The target is citrate lyase holo-[acyl-carrier protein] synthase from Geoalkalibacter; the sequence shown may be one domain of it.

Target sequence: MLCDAFQTDLLAARDLRQTQIDGALAVGRPWVGSLCLALPGEEKTPPGALDLFAWGRHLLEVAMPGFEPLQEQIDPLGSWLLVSAKTDALSAKRIGIALENRHPAARLFDFDIYLPRSGPLSRASLGMDERPCLLCRRAARNCIRLKRHHPEEVVRAAHALIACFRNSSPGRLSD

The binder is a minibinder of 63 residues, built as three helices and a short C-terminal tail.

Starting binder sequence: MEFFRKMLYYLRRQGLPPEDMEKLDDLFRKFQYYYERGDRRYLYYYKKLNKIFYHYLTFPGKF

Predicted complex (target, then binder):
Amino acid sequence: MLCDAFQTDLLAARDLRQTQIDGALAVGRPWVGSLCLALPGEEKTPPGALDLFAWGRHLLEVAMPGFEPLQEQIDPLGSWLLVSAKTDALSAKRIGIALENRHPAARLFDFDIYLPRSGPLSRASLGMDERPCLLCRRAARNCIRLKRHHPEEVVRAAHALIACFRNSSPGRLSD
Amino acid sequence: MEFFRKMLYYLRRQGLPPEDMEKLDDLFRKFQYYYERGDRRYLYYYKKLNKIFYHYLTFPGKF
Repeated sequence: MLCDAFQTDLLAARDLRQTQIDGALAVGRPWVGSLCLALPGEEKTPPGALDLFAWGRHLLEVAMPGFEPLQEQIDPLGSWLLVSAKTDALSAKRIGIALENRHPAARLFDFDIYLPRSGPLSRASLGMDERPCLLCRRAARNCIRLKRHHPEEVVRAAHALIACFRNSSPGRLSD
Repeated sequence: MEFFRKMLYYLRRQGLPPEDMEKLDDLFRKFQYYYERGDRRYLYYYKKLNKIFYHYLTFPGKF
């Protein structure tokens, strides 16, 4: 069998994240939030990605009453945060969408709300358009499925956004 | 073999359109058929499946 260890590690990481989500919901929480960077390609922590993620995590922390990190990790898929808070699920999703609009690079954030007996809360359930492609105005899921763009072009676009964030924030937040 | 089965399950759960899933199921059946018979044509289907699964594993999105 010729699957390389990298692909196996990525799939295992997705499974493990889902197990943690399911476990966090099983204790009776009404929802949990999953934050990651939707980075295309093999490199899931390119230069600047950790700083971008820390920035977004901080914005969620200040925006959400009772913010409680349930899991924080870097795995083969990159940076990940599992969170609960005292807000309702729809308010939490709106806060996540607002994060995506705070900076051009913030569109790389993917904040999903998981509910105990249904799938993740979708943009459609909020009456919102689908997540746009990095390179065009079409929906990202269709560009990925139909392979409308050359893979290296998509990776370069994502990494350029991260580089732009690094340059616009030349020092860390004061701490 | 088990990785491919897990990937098919994962993509189905993520909502890949039925026509895309039918194509993947067909490729997997052909891979199994030739692999089980020692027919080296299984390598063609293996490479196609692996490339498609690599694509979906490395490009995040929901269907």

Every structure, contact and binding effect described here is the output of a computational model, not a laboratory result, and whether any of these designs really binds is unknown.

The site centers on the target's N-terminal helix, where Gln7, Leu10, Leu11 and Arg14 face the binder. On one side lies a loop containing Pro40, Gly41 and Glu42; on another, a helix presents Ile144 and Arg145; Asp112 sits on a nearby strand. The surface is therefore mixed, with greasy patches set among charged side chains. In the starting design, the binder's helix 1 lies along the N-terminal helix, with Phe3, Met7 and Tyr10 touching Leu11. Helix 3 brings Tyr54, Leu57 and Thr58 to the same helix and the neighboring loop. Asp20 pairs with the target's Arg145, and in the tail Phe59 fills a pocket lined by Pro40, Ile144, Pro151, Val154 and Val155, while Lys62 pairs with Asp112.

Each mutant below is compared with the baseline, the best design so far.

## Mutant 1: positions 10 and 16

The edits are tyrosine 10 to methionine, on helix 1, and leucine 16 to glutamate, in the loop that follows. The mutant shows reduced predicted binding to the target, and the baseline stands. Tyr10 packs on the target's Leu11 and Arg14 and hydrogen-bonds to Arg14; Met10 keeps only the packing on Arg14. Leu16 rests on Arg145, whereas Glu16 finds no steady partner, and nearby Asp20 loses its salt bridge to Arg145. New salt bridges from Lys6 to Asp15 and from Glu19 to Arg141 do not make up the difference. Part of the loss probably reflects methionine having no hydroxyl to hydrogen-bond with.

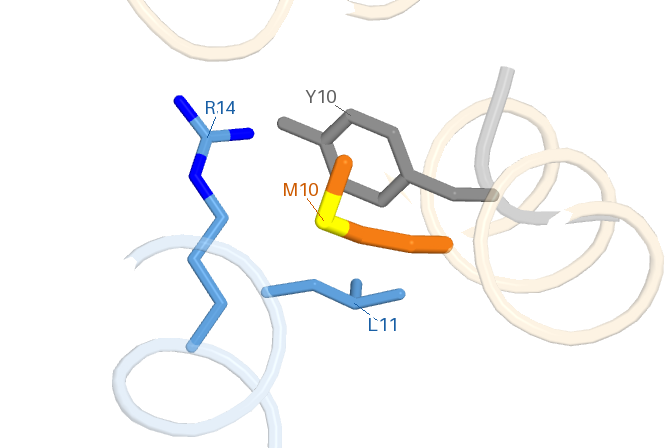
Close-up of tyrosine 10 to methionine, with the old side chain in gray, the new one in orange and the target's Leu11 and Arg14 in blue. Throughout, dashed lines are the polar contacts of just the one model drawn; some don't hold up in repeat predictions, and the text doesn't count them.

## Mutant 2: positions 31 and 54

Change: phenylalanine 31 to tyrosine, on helix 2, and tyrosine 54 to glutamine, on helix 3. Predicted effect on the binder's hold on the target: looser. The baseline is kept. Phe31 has no steady contact with the target. Tyr54 is busy: its ring packs on the target's Gln7 and Glu42, it hydrogen-bonds to Glu42, and its backbone hydrogen-bonds to Gln7. The model does not settle on a reliable placement for this mutant, so its new contacts cannot be read. Glutamine is polar but lacks an aromatic ring, which may cost packing here.

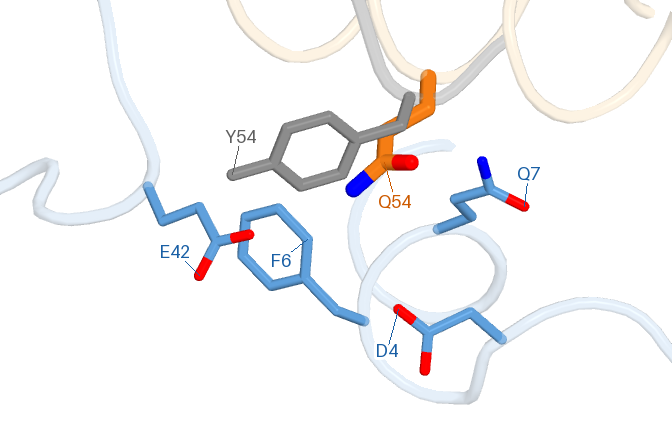
Close-up of tyrosine 54 to glutamine, with the target's Asp4, Phe6, Gln7 and Glu42 drawn.

## Mutant 3: positions 13, 53, 59 and 62

Four edits come together: arginine 13 to leucine on helix 1, phenylalanine 53 to tyrosine on helix 3, and, in the tail, phenylalanine 59 to isoleucine and lysine 62 to arginine. Against the baseline, they are predicted to leave a much poorer binder, and none is carried forward. In the baseline, Arg13 and Phe53 make only slight contact, with the target's Gln18 and Gln7 respectively. Phe59 fills its pocket of prolines, valines and Ile144, and Lys62 pairs with Asp112. The mutant has no dependable modelled pose, so the blame cannot be divided among the four. The change at Phe59 puts the most existing contact at risk, since isoleucine is smaller and not aromatic.

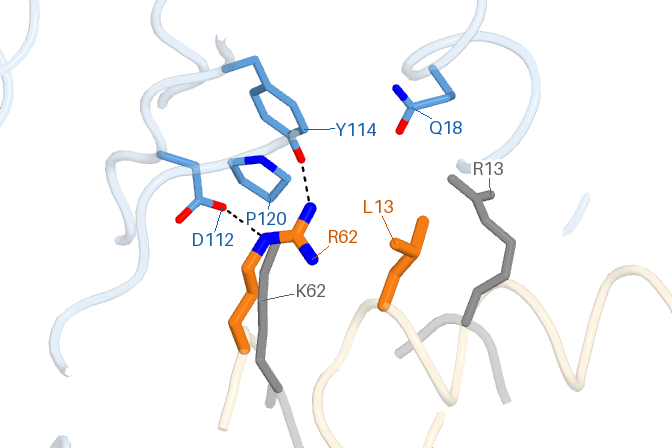
Close-up of lysine 62 to arginine and arginine 13 to leucine, with the target's Gln18, Asp112, Tyr114 and Pro120 drawn.

## Mutant 4: positions 10 and 50

Tyrosine 10 becomes valine on helix 1, and asparagine 50 becomes serine on helix 3. Regarding the target, this mutant is predicted to be a worse binder than the baseline, which stays in place. Val10 grazes Leu11 and no longer reaches Arg14. Asn50 hydrogen-bonds to the target's Gln7, while Ser50 only brushes it. Leu16 also loses its packing on Arg145, and the backbone of Tyr54 its hydrogen bond to Gln7; a new salt bridge joins Lys6 to Asp15. Both replacements are shorter than the originals, which likely explains the weaker reach.

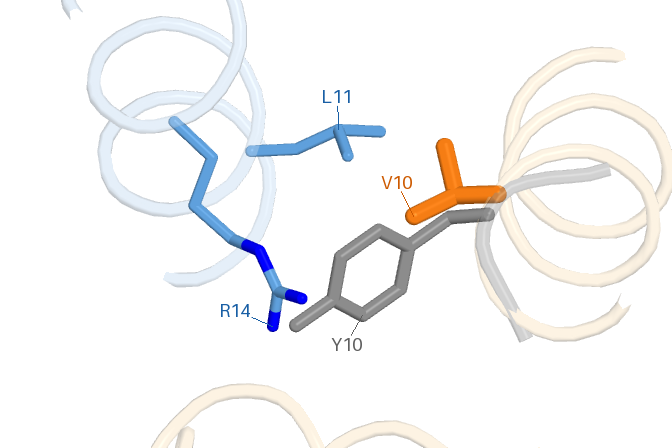
Close-up of tyrosine 10 to valine, with the target's Leu11 and Arg14 drawn.

## Mutant 5: positions 20 and 54

The edits are aspartate 20 to tyrosine, on helix 2, and tyrosine 54 to histidine, on helix 3. With both in the sequence, predicted affinity is lower, and neither is kept. Asp20 forms a salt bridge with the target's Arg145; Tyr20 makes no steady contact at all. His54 is a closer substitute, still packing on Gln7 and Glu42 and still hydrogen-bonding to Glu42, but its backbone bond to Gln7 is gone. Tyr35 gains packing on the target's Leu2, while Leu16 comes off Arg145. The lost negative charge opposite an arginine is a plausible contributor.

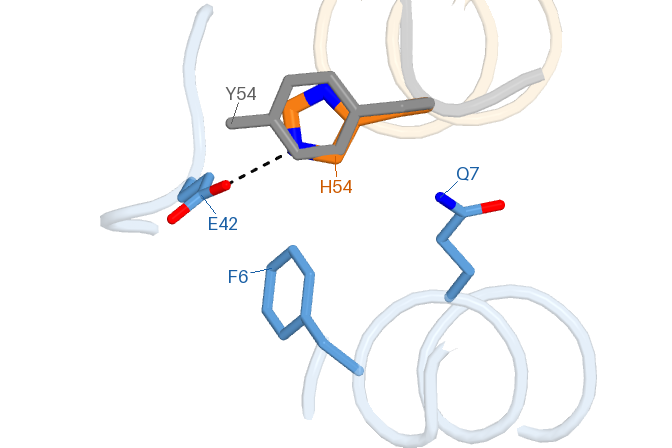
Close-up of tyrosine 54 to histidine, with the target's Phe6, Gln7 and Glu42 drawn.

## Mutant 6: position 53

A single edit, phenylalanine 53 to valine, changes helix 3. The mutant shows essentially unchanged predicted binding to the target, and the baseline is retained. Phe53 has only a light touch on the target's Gln7, and Val53 has no steady contact. Around it, the contacts trade places: Lys6 gains a salt bridge with Asp15, and Tyr10 hydrogen-bonds to Asp15 instead of Arg14, while Phe3 loses Thr8 and Met7 loses Leu11. A side chain that contributes little contact probably has little to lose.

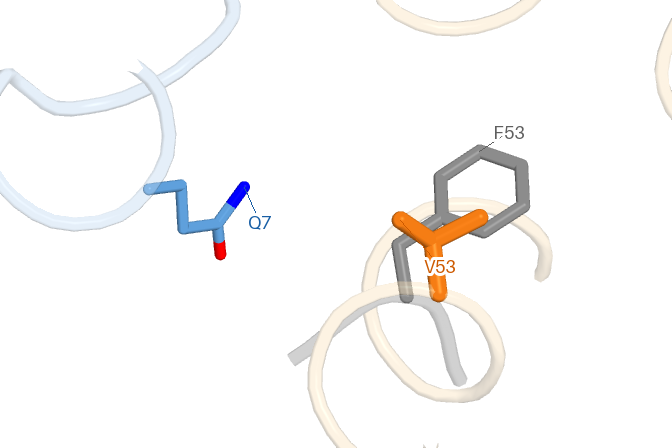
Close-up of phenylalanine 53 to valine, with the target's Gln7 drawn.

## Mutant 7: positions 20 and 59

Change: aspartate 20 to glutamate, on helix 2, and phenylalanine 59 to leucine, in the tail. Predicted effect on the binder's hold on the target: looser. The baseline is unchanged. Glu20 keeps the negative charge, yet has no steady contact with Arg145. Leu59 only skims Ile144, where Phe59 also packs on Pro40, Pro151, Val154 and Val155. Leucine, being smaller and lacking a ring, probably fills this pocket less well, although the two edits are not tested apart.

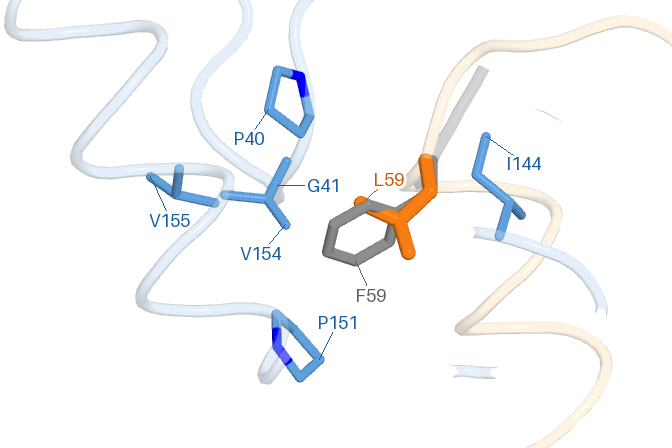
Close-up of phenylalanine 59 to leucine, with the target's Pro40, Gly41, Ile144, Pro151, Val154 and Val155 drawn.

## Mutant 8: positions 47 and 62

Two lysines become arginines: lysine 47 on helix 3 and lysine 62 in the tail. Against the baseline, the pair is predicted to leave a better binder, and both edits are carried forward. Position 47 has no steady contact before or after. Arg62 keeps the salt bridge to the target's Asp112, then adds a hydrogen bond to Tyr114 and packing on Pro120. Next to it, Phe63 now packs on Arg141 and Arg145. The contacts point to position 62, where arginine's larger, hydrogen-bonding head group likely helps, but the edits are not separated.

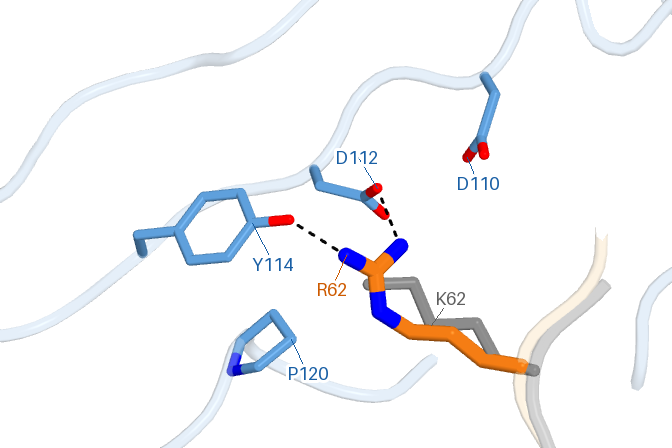
Close-up of lysine 62 to arginine, with the target's Asp110, Asp112, Tyr114 and Pro120 drawn.

## Mutant 9: position 50

Asparagine 50, on helix 3, becomes methionine. Regarding the target, this mutant is predicted to be a better binder than the baseline, so Met50 joins the two arginines in the new one. Asn50 offers a hydrogen bond to Gln7. Met50 packs on the target's Cys3 and Asp4, and its backbone now hydrogen-bonds to Gln7. Tyr35 also picks up packing on Leu2. As the only edit, it earns the credit; methionine's longer, greasier side chain probably suits this spot beside the N-terminal helix.

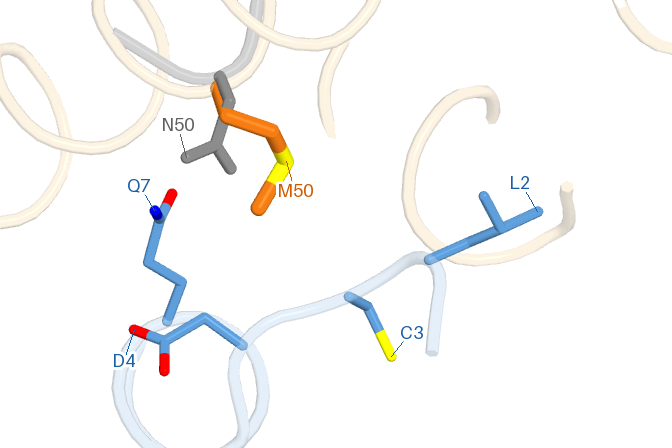
Close-up of asparagine 50 to methionine, with the target's Leu2, Cys3, Asp4 and Gln7 drawn.

## Mutant 10: positions 10, 54, 57 and 59

The edits are tyrosine 10, tyrosine 54 and leucine 57, each to phenylalanine, and phenylalanine 59 to arginine. With all four in the sequence, predicted affinity is much lower, and the baseline stands. Tyr10 and Tyr54 hydrogen-bond to the target's Arg14 and Glu42, Leu57 packs on Gln7, Leu10 and Leu11, and Phe59 sits in its greasy pocket. No trustworthy pose emerges for the mutant, so individual effects stay hidden. Placing a charged arginine where the target offers prolines, Ile144 and Val154 is one likely problem.

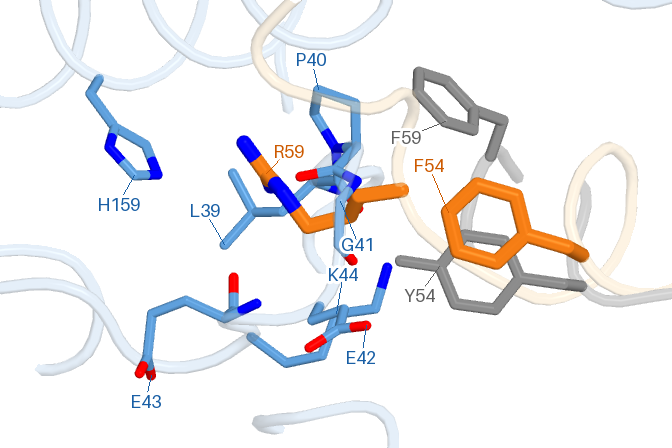
Close-up of tyrosine 54 to phenylalanine and phenylalanine 59 to arginine, with the mutant laid onto the earlier design's pose and the target's Leu39, Pro40, Gly41, Glu42, Glu43, Lys44 and His159 drawn.

## Mutant 11: positions 35, 50, 55 and 63

Tyrosine 35 becomes tryptophan, methionine 50 lysine, histidine 55 tryptophan and phenylalanine 63 tyrosine. The mutant shows strongly reduced predicted binding to the target, and nothing is carried forward. Trp35 loses Leu2. Lys50 gains a salt bridge with the target's Asp4 but gives up Cys3 and the backbone bond to Gln7. Trp55 keeps its hydrogen bond to the backbone of Ile144 and adds Pro151. Tyr63 leaves Arg141, Ile144 and Arg145 for a new set including Ala38 and Pro40. With gains and losses so mixed, the contacts do not explain the size of the drop.

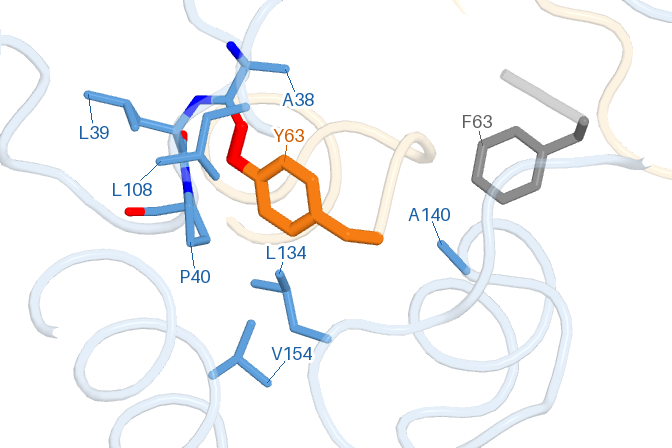
Close-up of phenylalanine 63 to tyrosine, with the old binder laid onto the new pose and the target's Ala38, Leu39, Pro40, Leu108, Leu134, Ala140 and Val154 drawn.

## Mutant 12: positions 3, 6, 58 and 61

Change: phenylalanine 3 to isoleucine and lysine 6 to arginine on helix 1, threonine 58 to isoleucine at the end of helix 3, and glycine 61 to isoleucine in the tail. Predicted effect on the binder's hold on the target: tighter. All four enter the baseline. The binder shifts on the surface. Ile3 trades Cys3, Gln7 and Thr8 for Asp15 while keeping Leu11, and Arg6 forms a salt bridge with Asp15. Ile58 packs on Leu10, Gly41 and Glu42 and keeps its backbone hydrogen bonds to Gly41 and Lys44. Ile61 packs on Arg141 and Ile144, which Gly61 hardly met. Arg13 now reaches Asp112 with a salt bridge and hydrogen-bonds to the backbone of Ile113. The added greasy surface probably helps, but the four edits share the credit.

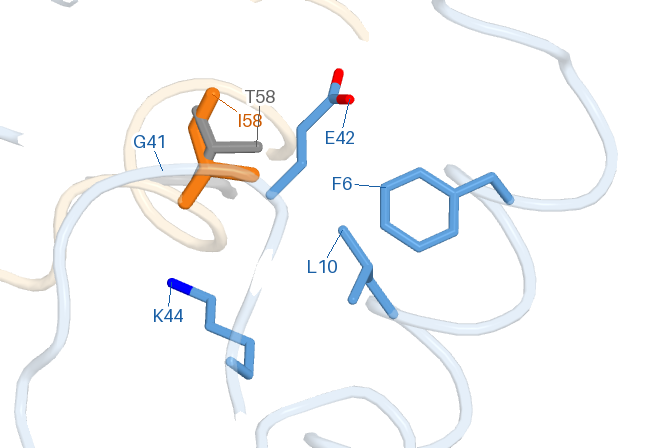
Close-up of threonine 58 to isoleucine, with the target's Phe6, Leu10, Gly41, Glu42 and Lys44 drawn.

## Mutant 13: positions 6, 56, 59 and 62

The edits are arginine 6 to lysine, tyrosine 56 to arginine, phenylalanine 59 to methionine and arginine 62 to tyrosine. Against the baseline, they are predicted to leave a far poorer binder, and all are dropped. Lys6 keeps the salt bridge to Asp15. Arg56 loses the packing on Arg145 and barely meets Ile144. Met59 still packs on Pro40 and Pro151. In the shifted baseline, Arg62 hydrogen-bonds to the backbones of the target's Arg107 and Phe109, despite lying near the like-charged Arg131; Tyr62 keeps only a faint touch on Arg131. Placing a positive charge at 56, beside Arg145, is a likely handicap, though not an isolated one.

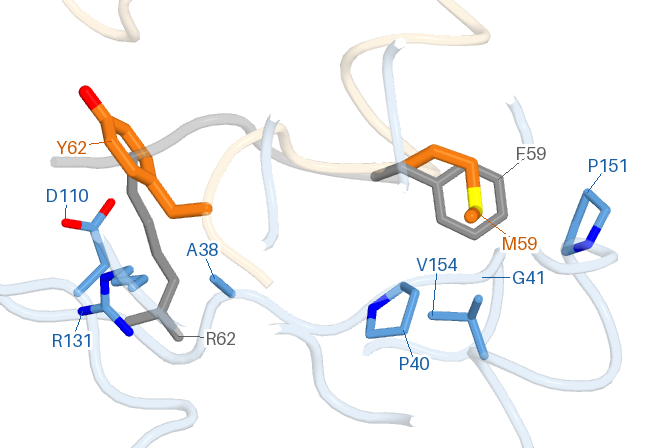
Close-up of arginine 62 to tyrosine and phenylalanine 59 to methionine, with the target's Ala38, Pro40, Gly41, Asp110, Arg131, Pro151 and Val154 drawn.

## Mutant 14: positions 3, 14, 58 and 61

Isoleucine 3 returns to phenylalanine, isoleucine 58 to threonine and isoleucine 61 to glycine, while glutamine 14 becomes asparagine. Regarding the target, this mutant is predicted to be a far worse binder than the baseline, which is kept. Phe3 regains Cys3, Gln7 and Thr8, and Tyr10 its hydrogen bond to Arg14. Yet Gly61 has no steady contact, Thr58 loses Leu10 and Glu42, and Arg13 gives up Asp112 and Ile113. Gln14 only grazes Asp112 to begin with. The result suggests that the isoleucines matter as a group, probably through their greasy bulk at 58 and 61.

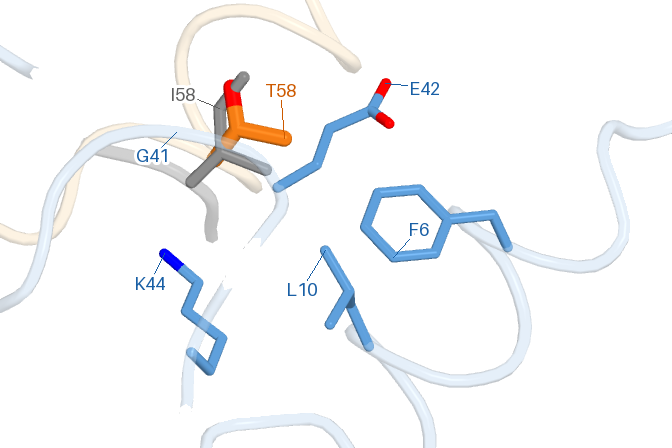
Close-up of isoleucine 58 to threonine, with the target's Phe6, Leu10, Gly41, Glu42 and Lys44 drawn.

## Mutant 15: position 57

Leucine 57, on helix 3, becomes valine. With this one edit in the sequence, predicted affinity is much lower, and Leu57 stays. Leu57 packs on the target's Leu10, Leu11, Arg14 and Leu77, and its backbone hydrogen-bonds to Lys44. Val57 keeps only Leu10 and Leu11. Farther away, Phe4 loses Leu11, and Arg13 loses both Asp112 and the backbone of Ile113. Valine is one carbon shorter, which probably leaves the contact underfilled.

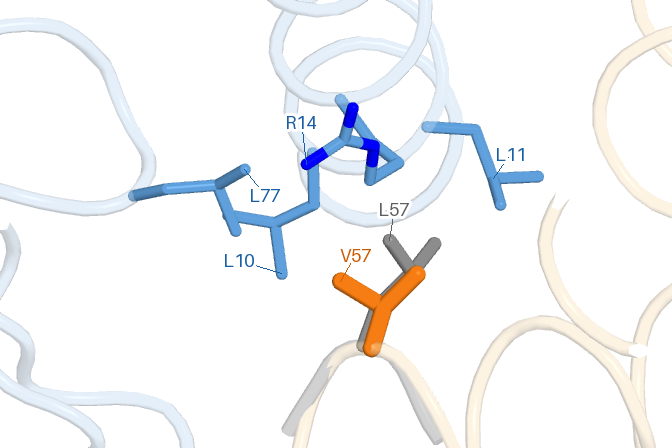
Close-up of leucine 57 to valine, with the target's Leu10, Leu11, Arg14 and Leu77 drawn.

## Mutant 16: positions 3, 14, 54 and 55

The edits are isoleucine 3 to arginine, glutamine 14 to tryptophan, tyrosine 54 to lysine and histidine 55 to tyrosine. The mutant shows strongly reduced predicted binding to the target, and the baseline holds. Arg3 still packs on Leu11 and Asp15, and Tyr55 keeps the hydrogen bond to the backbone of Ile144. Trp14 barely meets Arg141. Tyr54 packs on Leu2, Phe6, Gln7, Leu10 and Glu42; Lys54 keeps only Gln7. Arg13 loses its bonds to Asp112, Ile113 and Tyr114. Lysine lacks the ring that spans this patch, a likely part of the loss.

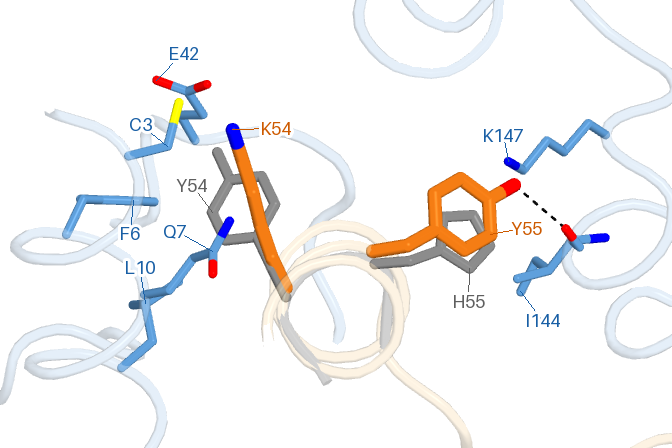
Close-up of tyrosine 54 to lysine and histidine 55 to tyrosine, with the target's Cys3, Phe6, Gln7, Leu10, Glu42, Ile144 and Lys147 drawn.

## Mutant 17: position 15

Change: glycine 15 to tryptophan, in the loop after helix 1. Predicted effect on the binder's hold on the target: looser. Gly15 is retained. The glycine only brushes the target's Arg141, and Trp15 gains a backbone hydrogen bond to it. In exchange, nearby Arg13 loses its salt bridge to Asp112 and its hydrogen bonds to Ile113 and Tyr114. The bulk of tryptophan probably disturbs this tight stretch.

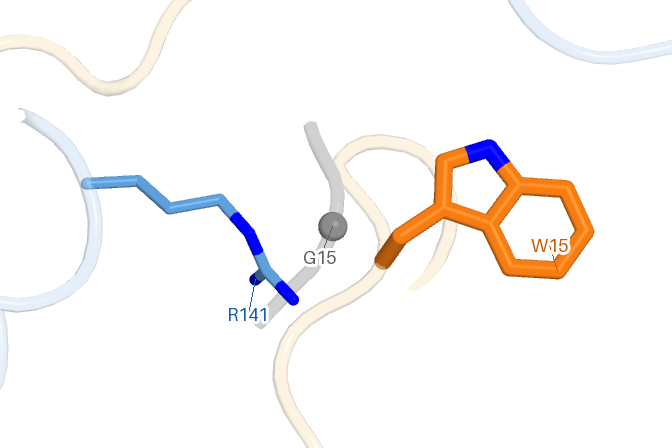
Close-up of glycine 15 to tryptophan, with the target's Arg141 drawn.

## The final design

The overall best is the baseline set by mutant 12. It differs from the start by isoleucine at 3, 58 and 61, arginine at 6, 47 and 62, and methionine at 50, and is predicted to bind far better than the starting design.

Final binder sequence: MEIFRRMLYYLRRQGLPPEDMEKLDDLFRKFQYYYERGDRRYLYYYRKLMKIFYHYLIFPIRF

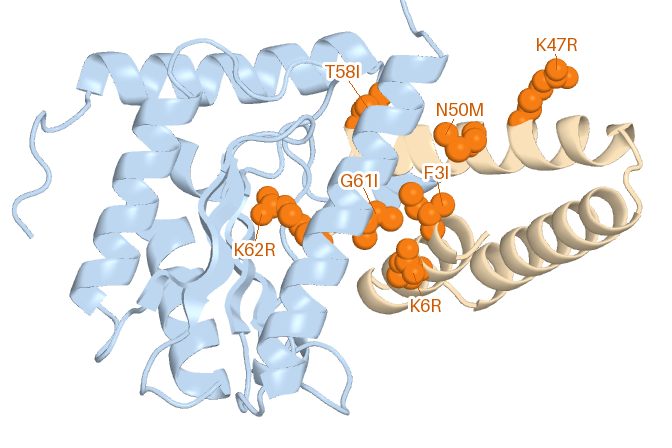
The whole final complex, with the target in pale blue, the binder in pale orange and the side chains that differ from the start as orange spheres.

## What this target wants from a binder

The predictions favor a greasy core against the target's N-terminal helix, ringed by well-placed charges. Position 57 wants leucine: valine alone costs a great deal. Position 50 favors methionine over asparagine, also shown by a single edit. Position 54 appears to want tyrosine, which combines a ring with a hydrogen bond to Glu42; glutamine, histidine, phenylalanine and lysine all appear in weaker mutants, though always with other edits. The same caution applies to Tyr10 and to Phe59, whose pocket is best served by a large aromatic among the residues tried. Isoleucines at 3, 58 and 61 look valuable as a set.

For charge, the target's acids at Asp15 and Asp112 suit basic residues at 6 and 13, and arginine at 62 appears to serve the strand region better than lysine or tyrosine. Arg145 calls for aspartate at 20; neither glutamate nor tyrosine keeps that contact. Position 53 tolerates valine in the starting design, but is not retested in the final one.

What to avoid, on these predictions, is shortening the side chains that meet Leu10 and Leu11, placing positive charge beside Arg145 or in the pocket of Phe59, and crowding Gly15, where bulk coincides with the loss of Arg13's contacts. A new salt bridge or hydrogen bond is no guarantee of gain: several weaker mutants acquire one while losing contacts elsewhere.